Tuning a nanobody against a DUF6922 domain-containing protein

The target is a DUF6922 domain-containing protein from the Microgenomates group. Its binding site spans helices and loops, mixing aromatic and aliphatic side chains with charged ones.

Target sequence: MRSSQNKIPPFLQGVLWSTKIENLDPRDDKIYIINQVLSYGSLSMIKWLFQTYPKETICDVFLHHPIKDYFPSRFNLVKNYLLKLENRNLDPKSYVKNIPRNFR

Starting nanobody: QVQLVESGGGLVQPGGSLRLSCAASGFTLSDYWNYWVRQAPGKGPEWLSHMESSGKYKKYTDSVKGRFTISRDNAKNTLYLQMNSLKPDDTAVYYCVARQGGPGGISYWGQGTQVTVSS

This is the structural model for those sequences.
């Protein structure tokens, strides 16, 4: 039986909106979880992320498996200040969300 | 007008296949997260699958994984659900949903299409 420490904390449900937390596994869904917390997470959610995954795993997902859902300022914060990748030339089109036409 | 219209539902025997279509008008599906949700008689809605806006990453609920496939044709602005190995438990109204990413994002829902799996 898996301990409660291996489950995703309920306070993350607000940024993991695609399905119920009970349907997520930290190993199987790491790309989704890492992307959502980096894109939208509070400081406490980001703290949980680094306590749950090795920094190398977080960087690998950010670099090689991004979900295109960042606001531009959040992408800059995560890339340059959180992950300290300021010297990497990353294409924002792989990260930054599209602005829906019907918002205008 | 913003609209999502599902089609392709119907009556099918167990083990059969159907492909549901969801045509969007008034907005671009690829600007949104895309979902399929179903509601069986007497039950609450069940999220089946999502696809993030770029189309690269997808997730399925366990009960449909391996049998159902979400996809999108951006040129036609249409979302699909390929359903194989259908079971009587798959009988439901199937809804297409487009949701803005982020907390508190706005969702648009289609009117639904009926799928009935019966001998």
């Amino acid at each position: 039986m898996r301990s409660s420490q291996n489950k995703i904390p309920p306070f993350l449900q607000g940024v993991l909106w695609s399905t119920k937390i009970e349907n997520l596994d930290p190993r199987d869904d790491k790309i989704y979880i890492i992307n959502q917390v980096l894109s939208y997470g509070s400081l406490s959610m980001i703290k949980w992320l680094f306590q749950t995954y090795p920094k190398e795993t977080i960087c690998d997902v950010f670099l090689h498996h991004p979900i295109k859902d960042y606001f531009p300022s959040r992408f800059n914060l995560v890339k340059n200040y959180l992950l300290k990748l300021e010297n990497r030339n990353l294409d924002p089109k792989s990260y930054v969300k599209n602005i829906p036409r019907n918002f205008r | 007008q913003v609209q999502l219209v599902e089609s392709g539902g119907g009556l099918v025997q167990p083990g059969g296949s159907l492909r549901l279509s969801c045509a969007a008008s008034g907005f671009t599906l690829s600007d949104y997260w895309n979902y399929w949700v179903r509601q069986a008689p007497g039950k609450g809605p069940e999220w089946l699958s999502h696809m993030e806006s770029s189309g690269k990453y997808k997730k399925y609920t366990d009960s449909v994984k391996g049998r159902f496939t979400i996809s999108r044709d951006n040129a036609k602005n249409t979302l699909y659900l390929q359903m194989n190995s259908l079971k009587p438990d798959d009988t439901a109204v199937y809804y297409c949903v487009a949701r803005q990413g982020g907390p508190g994002g706005i969702s648009y829902w289609g009117q639904g299409t009926q799928v009935t799996v019966s001998s």

The starting binder uses its three binding loops, CDR1, CDR2 and CDR3, to reach target Trp17, Asp29, Tyr32, Ile67, Asn98 and their neighbours. Numbering runs sequentially along each chain, without an antibody scheme, and residues belong to the binder unless marked as the target's. All structures and outcomes here are computed predictions, not experimental measurements. Each variant is built from and compared with the parent sequence, the best design up to that point.

1. Would you expect Asp31 to Ser in CDR1, with Lys56 to Tyr in CDR2, to destabilise the complex? Yes, it is predicted to be greatly destabilised. Asp31 hydrogen-bonds to target Asn98 and rests against target Pro100, while Lys56 only grazes target His64. The shorter serine may fall short of those partners, but the variant has no reliable modelled position in which to check this.

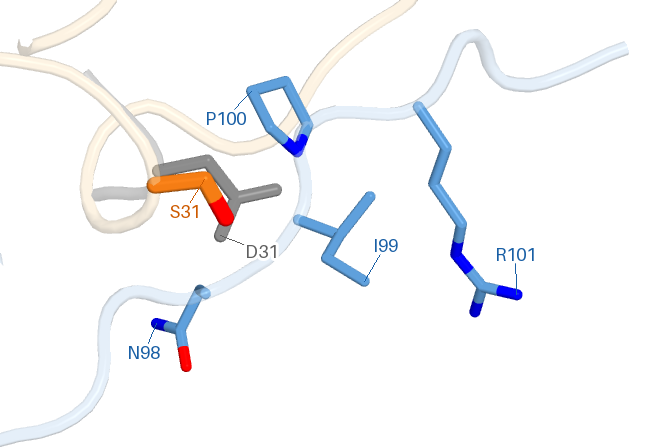
Asp31 to Ser near target Asn98 and Pro100, with the old side chain gray, the new one orange and target residues blue. In every panel, a dashed line is a polar contact in that particular model; the description keeps to bonds found in a majority of the models.

2. Would Arg99 to Phe and Gln100 to Phe, both in CDR3, be a gain or a loss for binding? A large predicted loss. Arg99 lies against target Trp17, and Gln100 has no lasting contact. Arginine can attract an aromatic ring through its positive charge, which phenylalanine lacks, though where the new rings sit is uncertain.

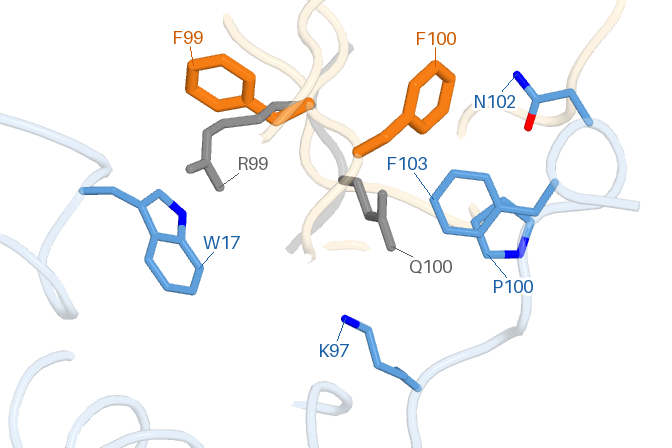
Arg99 to Phe and Gln100 to Phe, overlaid on the earlier pose near target Trp17 and Lys97.

3. Do Asp31 to Ser, Ser53 to Asn and Lys56 to Tyr make the association less stable? Yes, it is computed to be far less stable. Ser53, in CDR2, only brushes target Lys68. Offering a longer polar side chain there does not rescue the other two replacements, and the binder again finds no dependable placement.

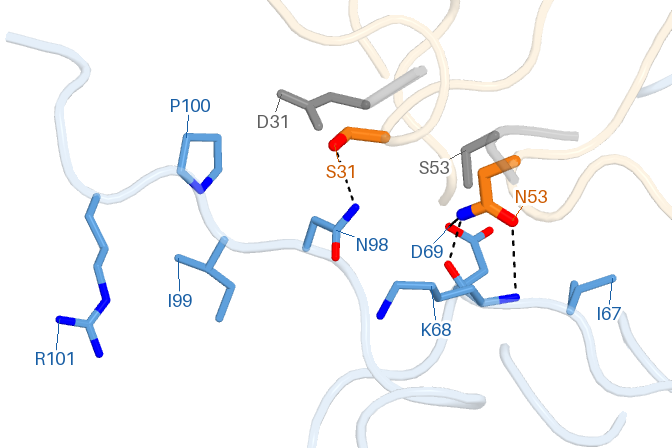
Asp31 to Ser and Ser53 to Asn near target Lys68 and Asn98.

4. What do Tyr32 to Ile and Trp33 to Phe, in CDR1, do to binding? They weaken predicted binding sharply. The binder's Tyr32 touches target Pro100, while Trp33 nestles among target Trp17, Tyr32, Gln36 and Ile67 and hydrogen-bonds to target Asp69. Phenylalanine's ring cannot donate that bond, but with no trustworthy arrangement to inspect, either replacement could be responsible.

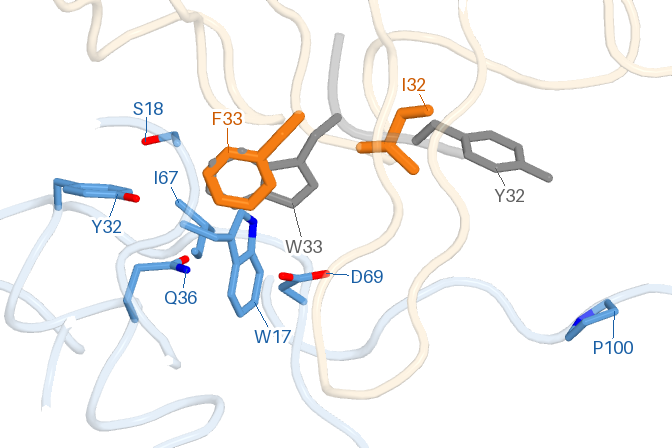
Trp33 to Phe and Tyr32 to Ile near target Trp17, Asp69 and Pro100.

5. Are Asp31 to Ser, Glu52 to Met and Lys56 to Tyr expected to increase affinity? No; a decrease is expected. Glu52, in CDR2, lies against the nonpolar target Ile67. The setback is milder than in variant 1, perhaps because methionine suits that neighbour, although the binder's placement stays unresolved.

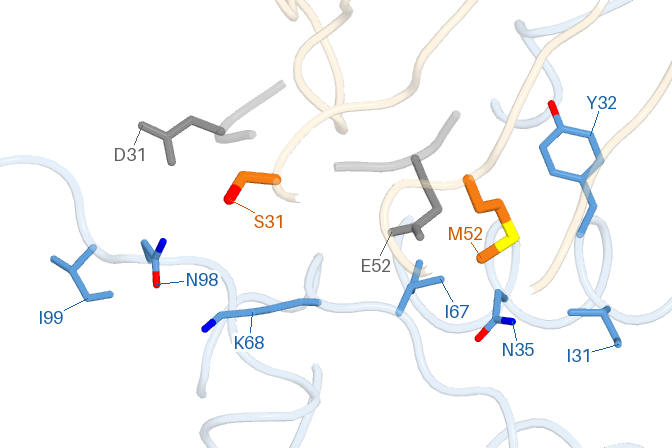
Glu52 to Met and Asp31 to Ser near target Asn35, Ile67 and Asn98.

6. Would you expect Glu52 to Met, Ser53 to Asn and Lys56 to Tyr to destabilise the complex? No, it is predicted to be stabilised, and this variant becomes the parent sequence. Met52 keeps the contact with target Ile67 and adds target Asn35. Where the old side chains hardly reached, Asn53 hydrogen-bonds to the backbone of target Lys68, and Tyr56 leans on target His65 and Pro66. The binder shifts, gaining hydrogen bonds from Ser54 to the backbone of target Pro66 and from Tyr57 to target Asp29. Meanwhile Trp33 loses its contact with target Gln36 and its bond to target Asp69, and Tyr35 leaves target Ser18. A closer CDR2 fit plausibly outweighs those losses, with credit going to the replacements as a group.

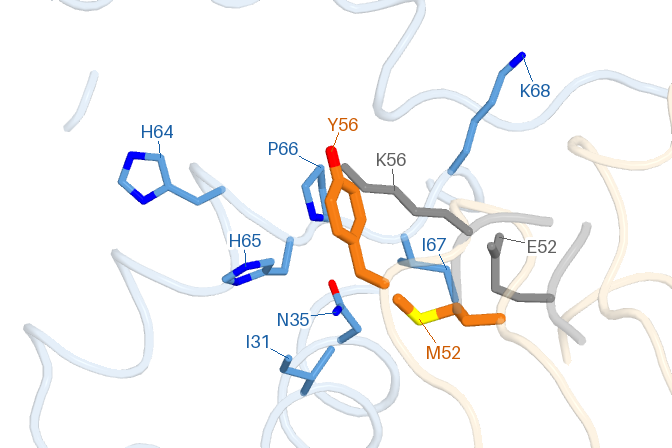
Glu52 to Met and Lys56 to Tyr near target Asn35, His65, Pro66 and Ile67.

7. Would Asp31 to Ser and Trp33 to Asp be a gain or a loss for binding? A predicted gain, so both enter the parent sequence. Before the change, Asp31 forms a salt bridge with target Lys68 and a hydrogen bond with target Asn98, while Trp33 touches target Trp17, Tyr32 and Ile67. Neither new residue holds a contact, though His50 now settles against target Tyr32. Removing the bulky ring may give the shifted binder room, but the contacts do not readily explain the gain.

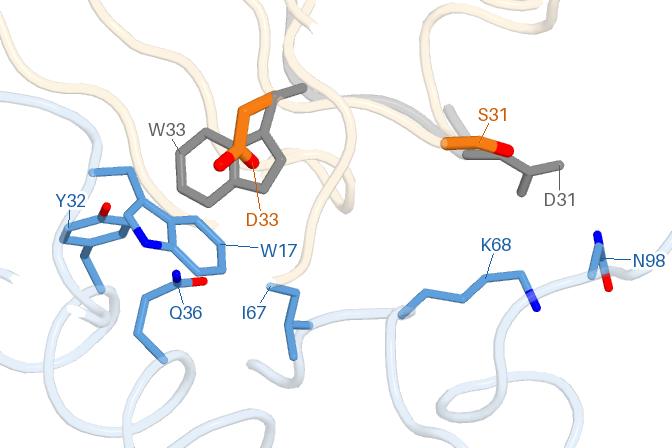
Trp33 to Asp and Asp31 to Ser near target Trp17, Tyr32, Lys68 and Asn98.

8. Do Lys59 to Met in CDR2 and Gly102 to Asp in CDR3 make the association less stable? Yes, much less stable in the prediction, with no clear binding position. Lys59 forms a salt bridge with target Asp29, hydrogen-bonds to the backbone of target Asn23 and touches target Leu24. Methionine offers similar length without the charge. Aspartate may also disturb the loop where the Gly102 backbone bonds to target Tyr40.

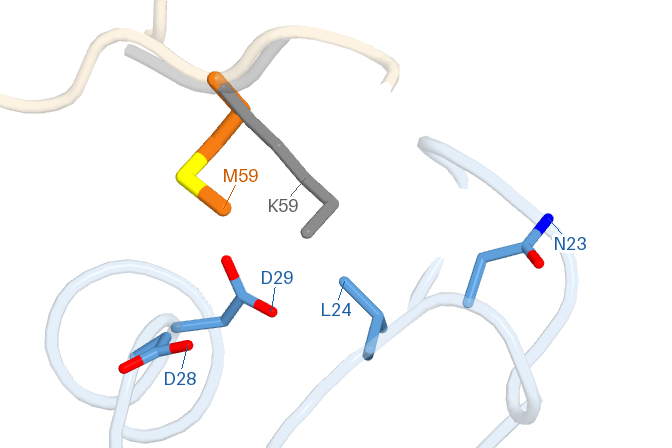
Lys59 to Met, overlaid on the earlier pose near target Asn23, Leu24 and Asp29.

9. What do Asp33 to Glu, Tyr56 to Lys and Arg99 to Lys do to binding? They greatly weaken modelled binding. Asp33 has no regular partner, but Tyr56 covers target His65 and Pro66, and Arg99 meets target Trp17. Lysine lacks the flat face of either side chain, a possible cause, though the new contacts cannot be assigned.

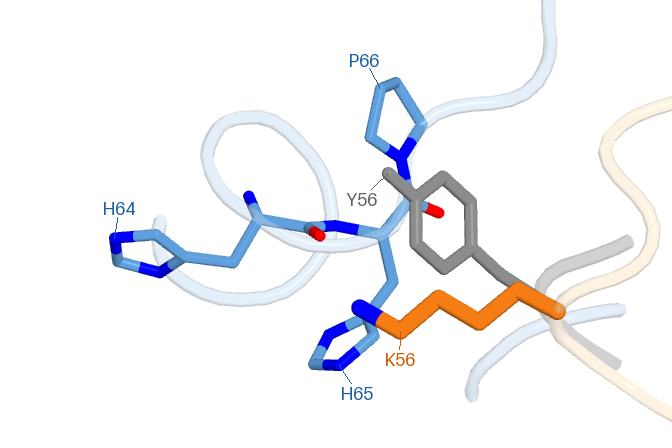
Tyr56 to Lys, overlaid on the earlier pose near target His64, His65 and Pro66.

10. Are Tyr35 to Ser in CDR1 and Tyr56 to Leu expected to increase affinity? No; a steep decrease is expected. The variant removes rings that rest on target Ser18 and on target His65 and Pro66, respectively. Smaller side chains may leave gaps, but no convincing complex emerges to show it.

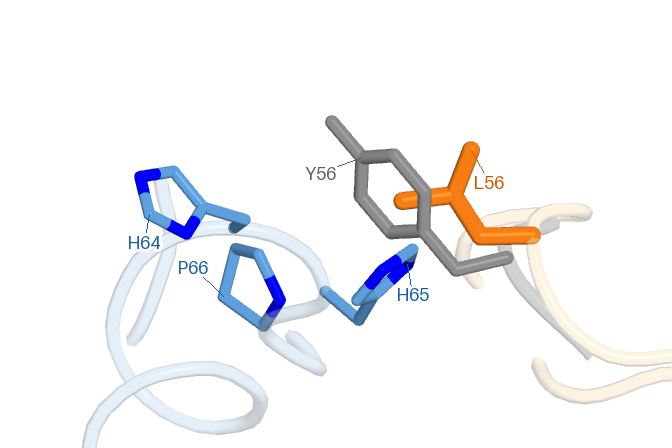
Tyr56 to Leu near target His64, His65 and Pro66.

11. Would you expect Tyr35 to Phe, Tyr56 to Trp and Tyr57 to Met to destabilise the complex? Yes, severe destabilisation is predicted, leaving the geometry in doubt. Tyr57, in CDR2, hydrogen-bonds to target Asp29 and lies against target Ile31 and Tyr32, a double role that methionine cannot copy. The hydroxyl lost beside target Ser18 and the larger ring beside target His65 could also contribute.

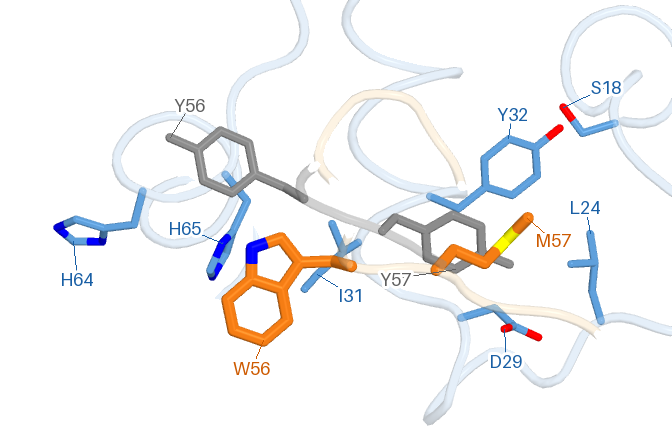
Tyr57 to Met and Tyr56 to Trp near target Asp29, Ile31, Tyr32 and His65.

12. Would Arg99 to Trp and Gly102 to Val be a gain or a loss for binding? A heavy computed loss, without a settled placement. As in variant 2, a neutral ring replaces the charged group beside target Trp17. Branched valine may also restrict the backbone shape that lets Gly102 bond to target Tyr40.

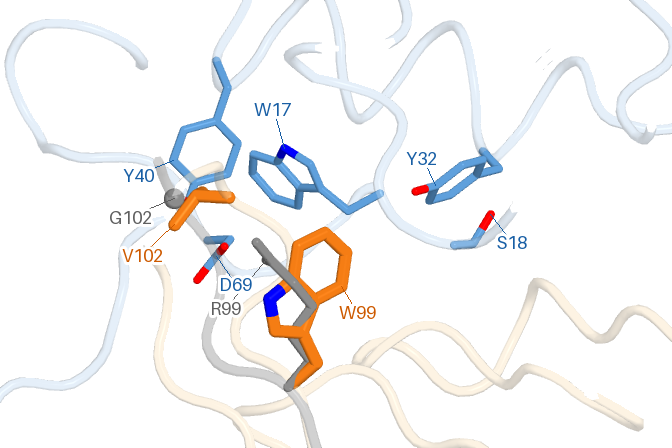
Gly102 to Val and Arg99 to Trp, overlaid on the earlier pose near target Trp17 and Tyr40.

13. Do Ser31 to Asp, Tyr56 to Arg and Arg99 to Lys make the association less stable? Yes, its predicted stability falls a long way. Ser31 has no persistent contact to lose, so suspicion falls on the packing of Tyr56 against target His65 and Pro66, and of Arg99 against target Trp17. The modelled complex is too uncertain to confirm either.

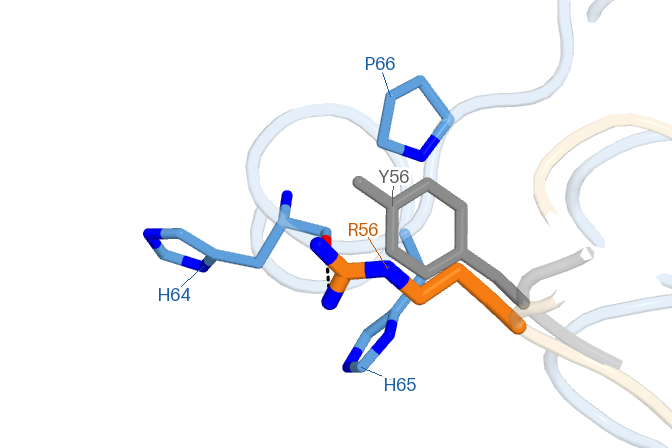
Tyr56 to Arg near target His64, His65 and Pro66.

14. What do Met52 to Trp, Asn53 to Ser and Tyr56 to Pro do to binding? They are predicted to weaken it drastically, and no definite fit remains. Tryptophan may crowd the place of Met52 beside target Asn35 and Ile67, and serine may miss the backbone of target Lys68. Proline constrains the loop while removing the aromatic ring beside target His65.

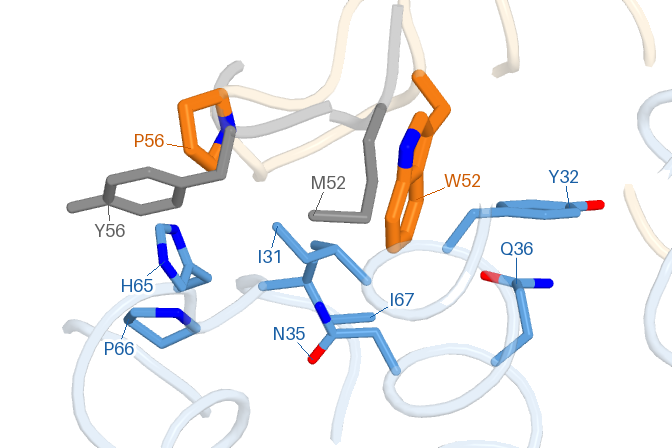
Met52 to Trp and Tyr56 to Pro near target Asn35, His65, Pro66 and Ile67.

15. Are Ser31 to Asp in CDR1 and Gly104 to Asp in CDR3 expected to increase affinity? Yes, an increase is expected, and both join the parent sequence. Where serine has no steady partner, Asp31 recovers its salt bridge to target Lys68 and its hydrogen bond to target Asn98. Position 104 holds no contact before or after. The restored carboxylate is the visible explanation, but an indirect effect of Asp104 remains possible.

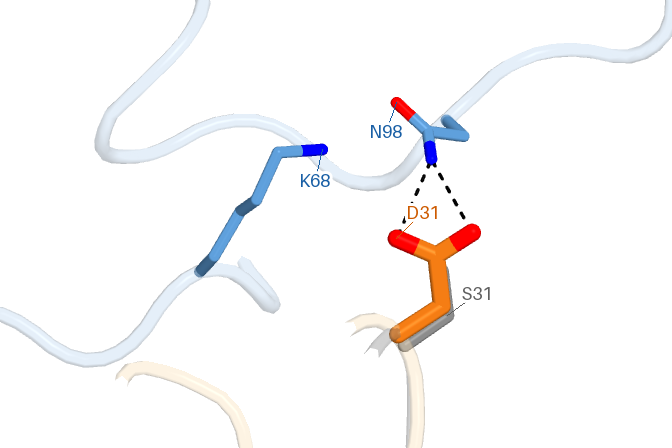
Ser31 to Asp near target Lys68 and Asn98.

16. Would you expect Asn53 to Ser and Tyr56 to Asp to destabilise the complex? Yes, the prediction is a large destabilisation. Ser53 loses the backbone bond to target Lys68. Asp56 hydrogen-bonds to target His65 but gives up target Pro66, as does Ser54. Met52 trades target Asn35 for target Tyr32, Asp31 fits less closely against target Asn98, and Asp33 approaches the like-charged target Asp69. Lost backbone bonds and added repulsion probably outweigh the new contacts.

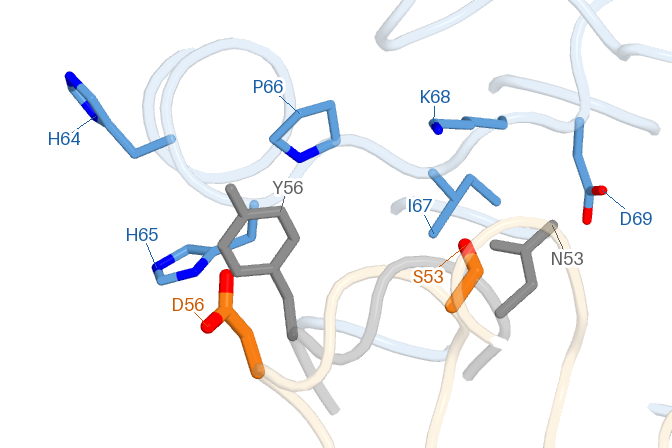
Tyr56 to Asp and Asn53 to Ser near target His65, Pro66, Lys68 and Asp69.

17. Would Asn53 to His, Tyr56 to Phe and Lys59 to Arg be a gain or a loss for binding? A large modelled loss. His53 keeps the backbone bond to target Lys68, and Phe56 stays on target His65 while exchanging target Pro66 for target Ile31. Arg59 abandons target Asn23, Leu24 and Asp29 for target Ser18 and Thr19, so conserving charge does not conserve the salt bridge. Met52 also leaves target Ile67, and Ser54 loses its bond to target Pro66, suggesting a poorer fit across CDR2.

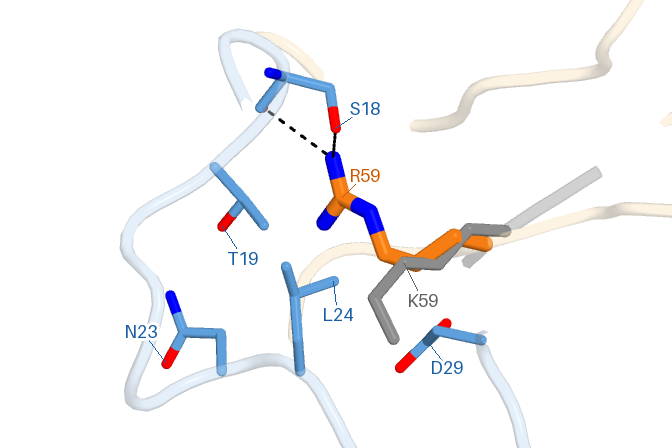
Lys59 to Arg near target Ser18, Thr19, Asn23 and Asp29.

18. Do Tyr35 to His, Tyr57 to Thr and Gly101 to Asp make the association less stable? Yes, it is predicted to be far less stable, with no reliable orientation. Threonine is probably too short to span target Asp29, Ile31 and Tyr32 as Tyr57 does, and histidine shrinks the ring beside target Ser18. Gly101, in CDR3, skims target Trp17, Tyr40, Asp69 and Lys97, where an added carboxylate might meet crowding or repulsion.

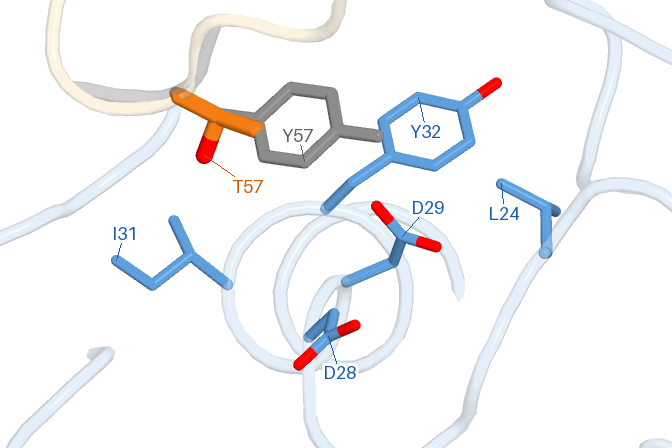
Tyr57 to Thr, overlaid on the earlier pose near target Asp29, Ile31 and Tyr32.

The best design is variant 15, whose interface is confidently modelled and whose predicted binding is far better than the starting nanobody's. It carries Trp33 to Asp, Glu52 to Met, Ser53 to Asn, Lys56 to Tyr and Gly104 to Asp, with the original Asp31 restored.

Final sequence: QVQLVESGGGLVQPGGSLRLSCAASGFTLSDYDNYWVRQAPGKGPEWLSHMMNSGYYKKYTDSVKGRFTISRDNAKNTLYLQMNSLKPDDTAVYYCVARQGGPDGISYWGQGTQVTVSS

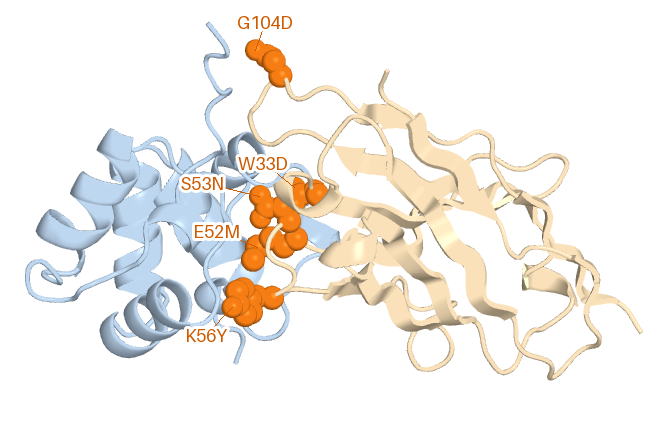
The final complex, with the target pale blue, the binder pale orange and side chains that differ from the start as orange spheres.

The predictions favor an interface carried mainly by CDR2. They prefer flexible, nonpolar Met52 against target Asn35 and Ile67, with polar Asn53 and Ser54 bonding to the backbone of target Lys68 and Pro66. They also favor a tyrosine ring at 56 over target His65 and Pro66, another at 57 against target Ile31 and Tyr32, and both the Tyr57 hydroxyl and the Lys59 charge directed at target Asp29.

Around that core, the favored design pairs acidic Asp31 with target Lys68 and Asn98, sets the rings of Tyr35 and His50 against target Ser18, and rests Arg99 and Pro103 on target Trp17. With CDR2 refitted, position 33 needs no large ring.

The predictions disfavor variants that replace the tyrosines at 35, 56 or 57, exchange Lys59 or Arg99 even for another positive residue, or add side chains at Gly101 or Gly102. Because every variant combines replacements, these preferences are firmer for the combinations than for any single position.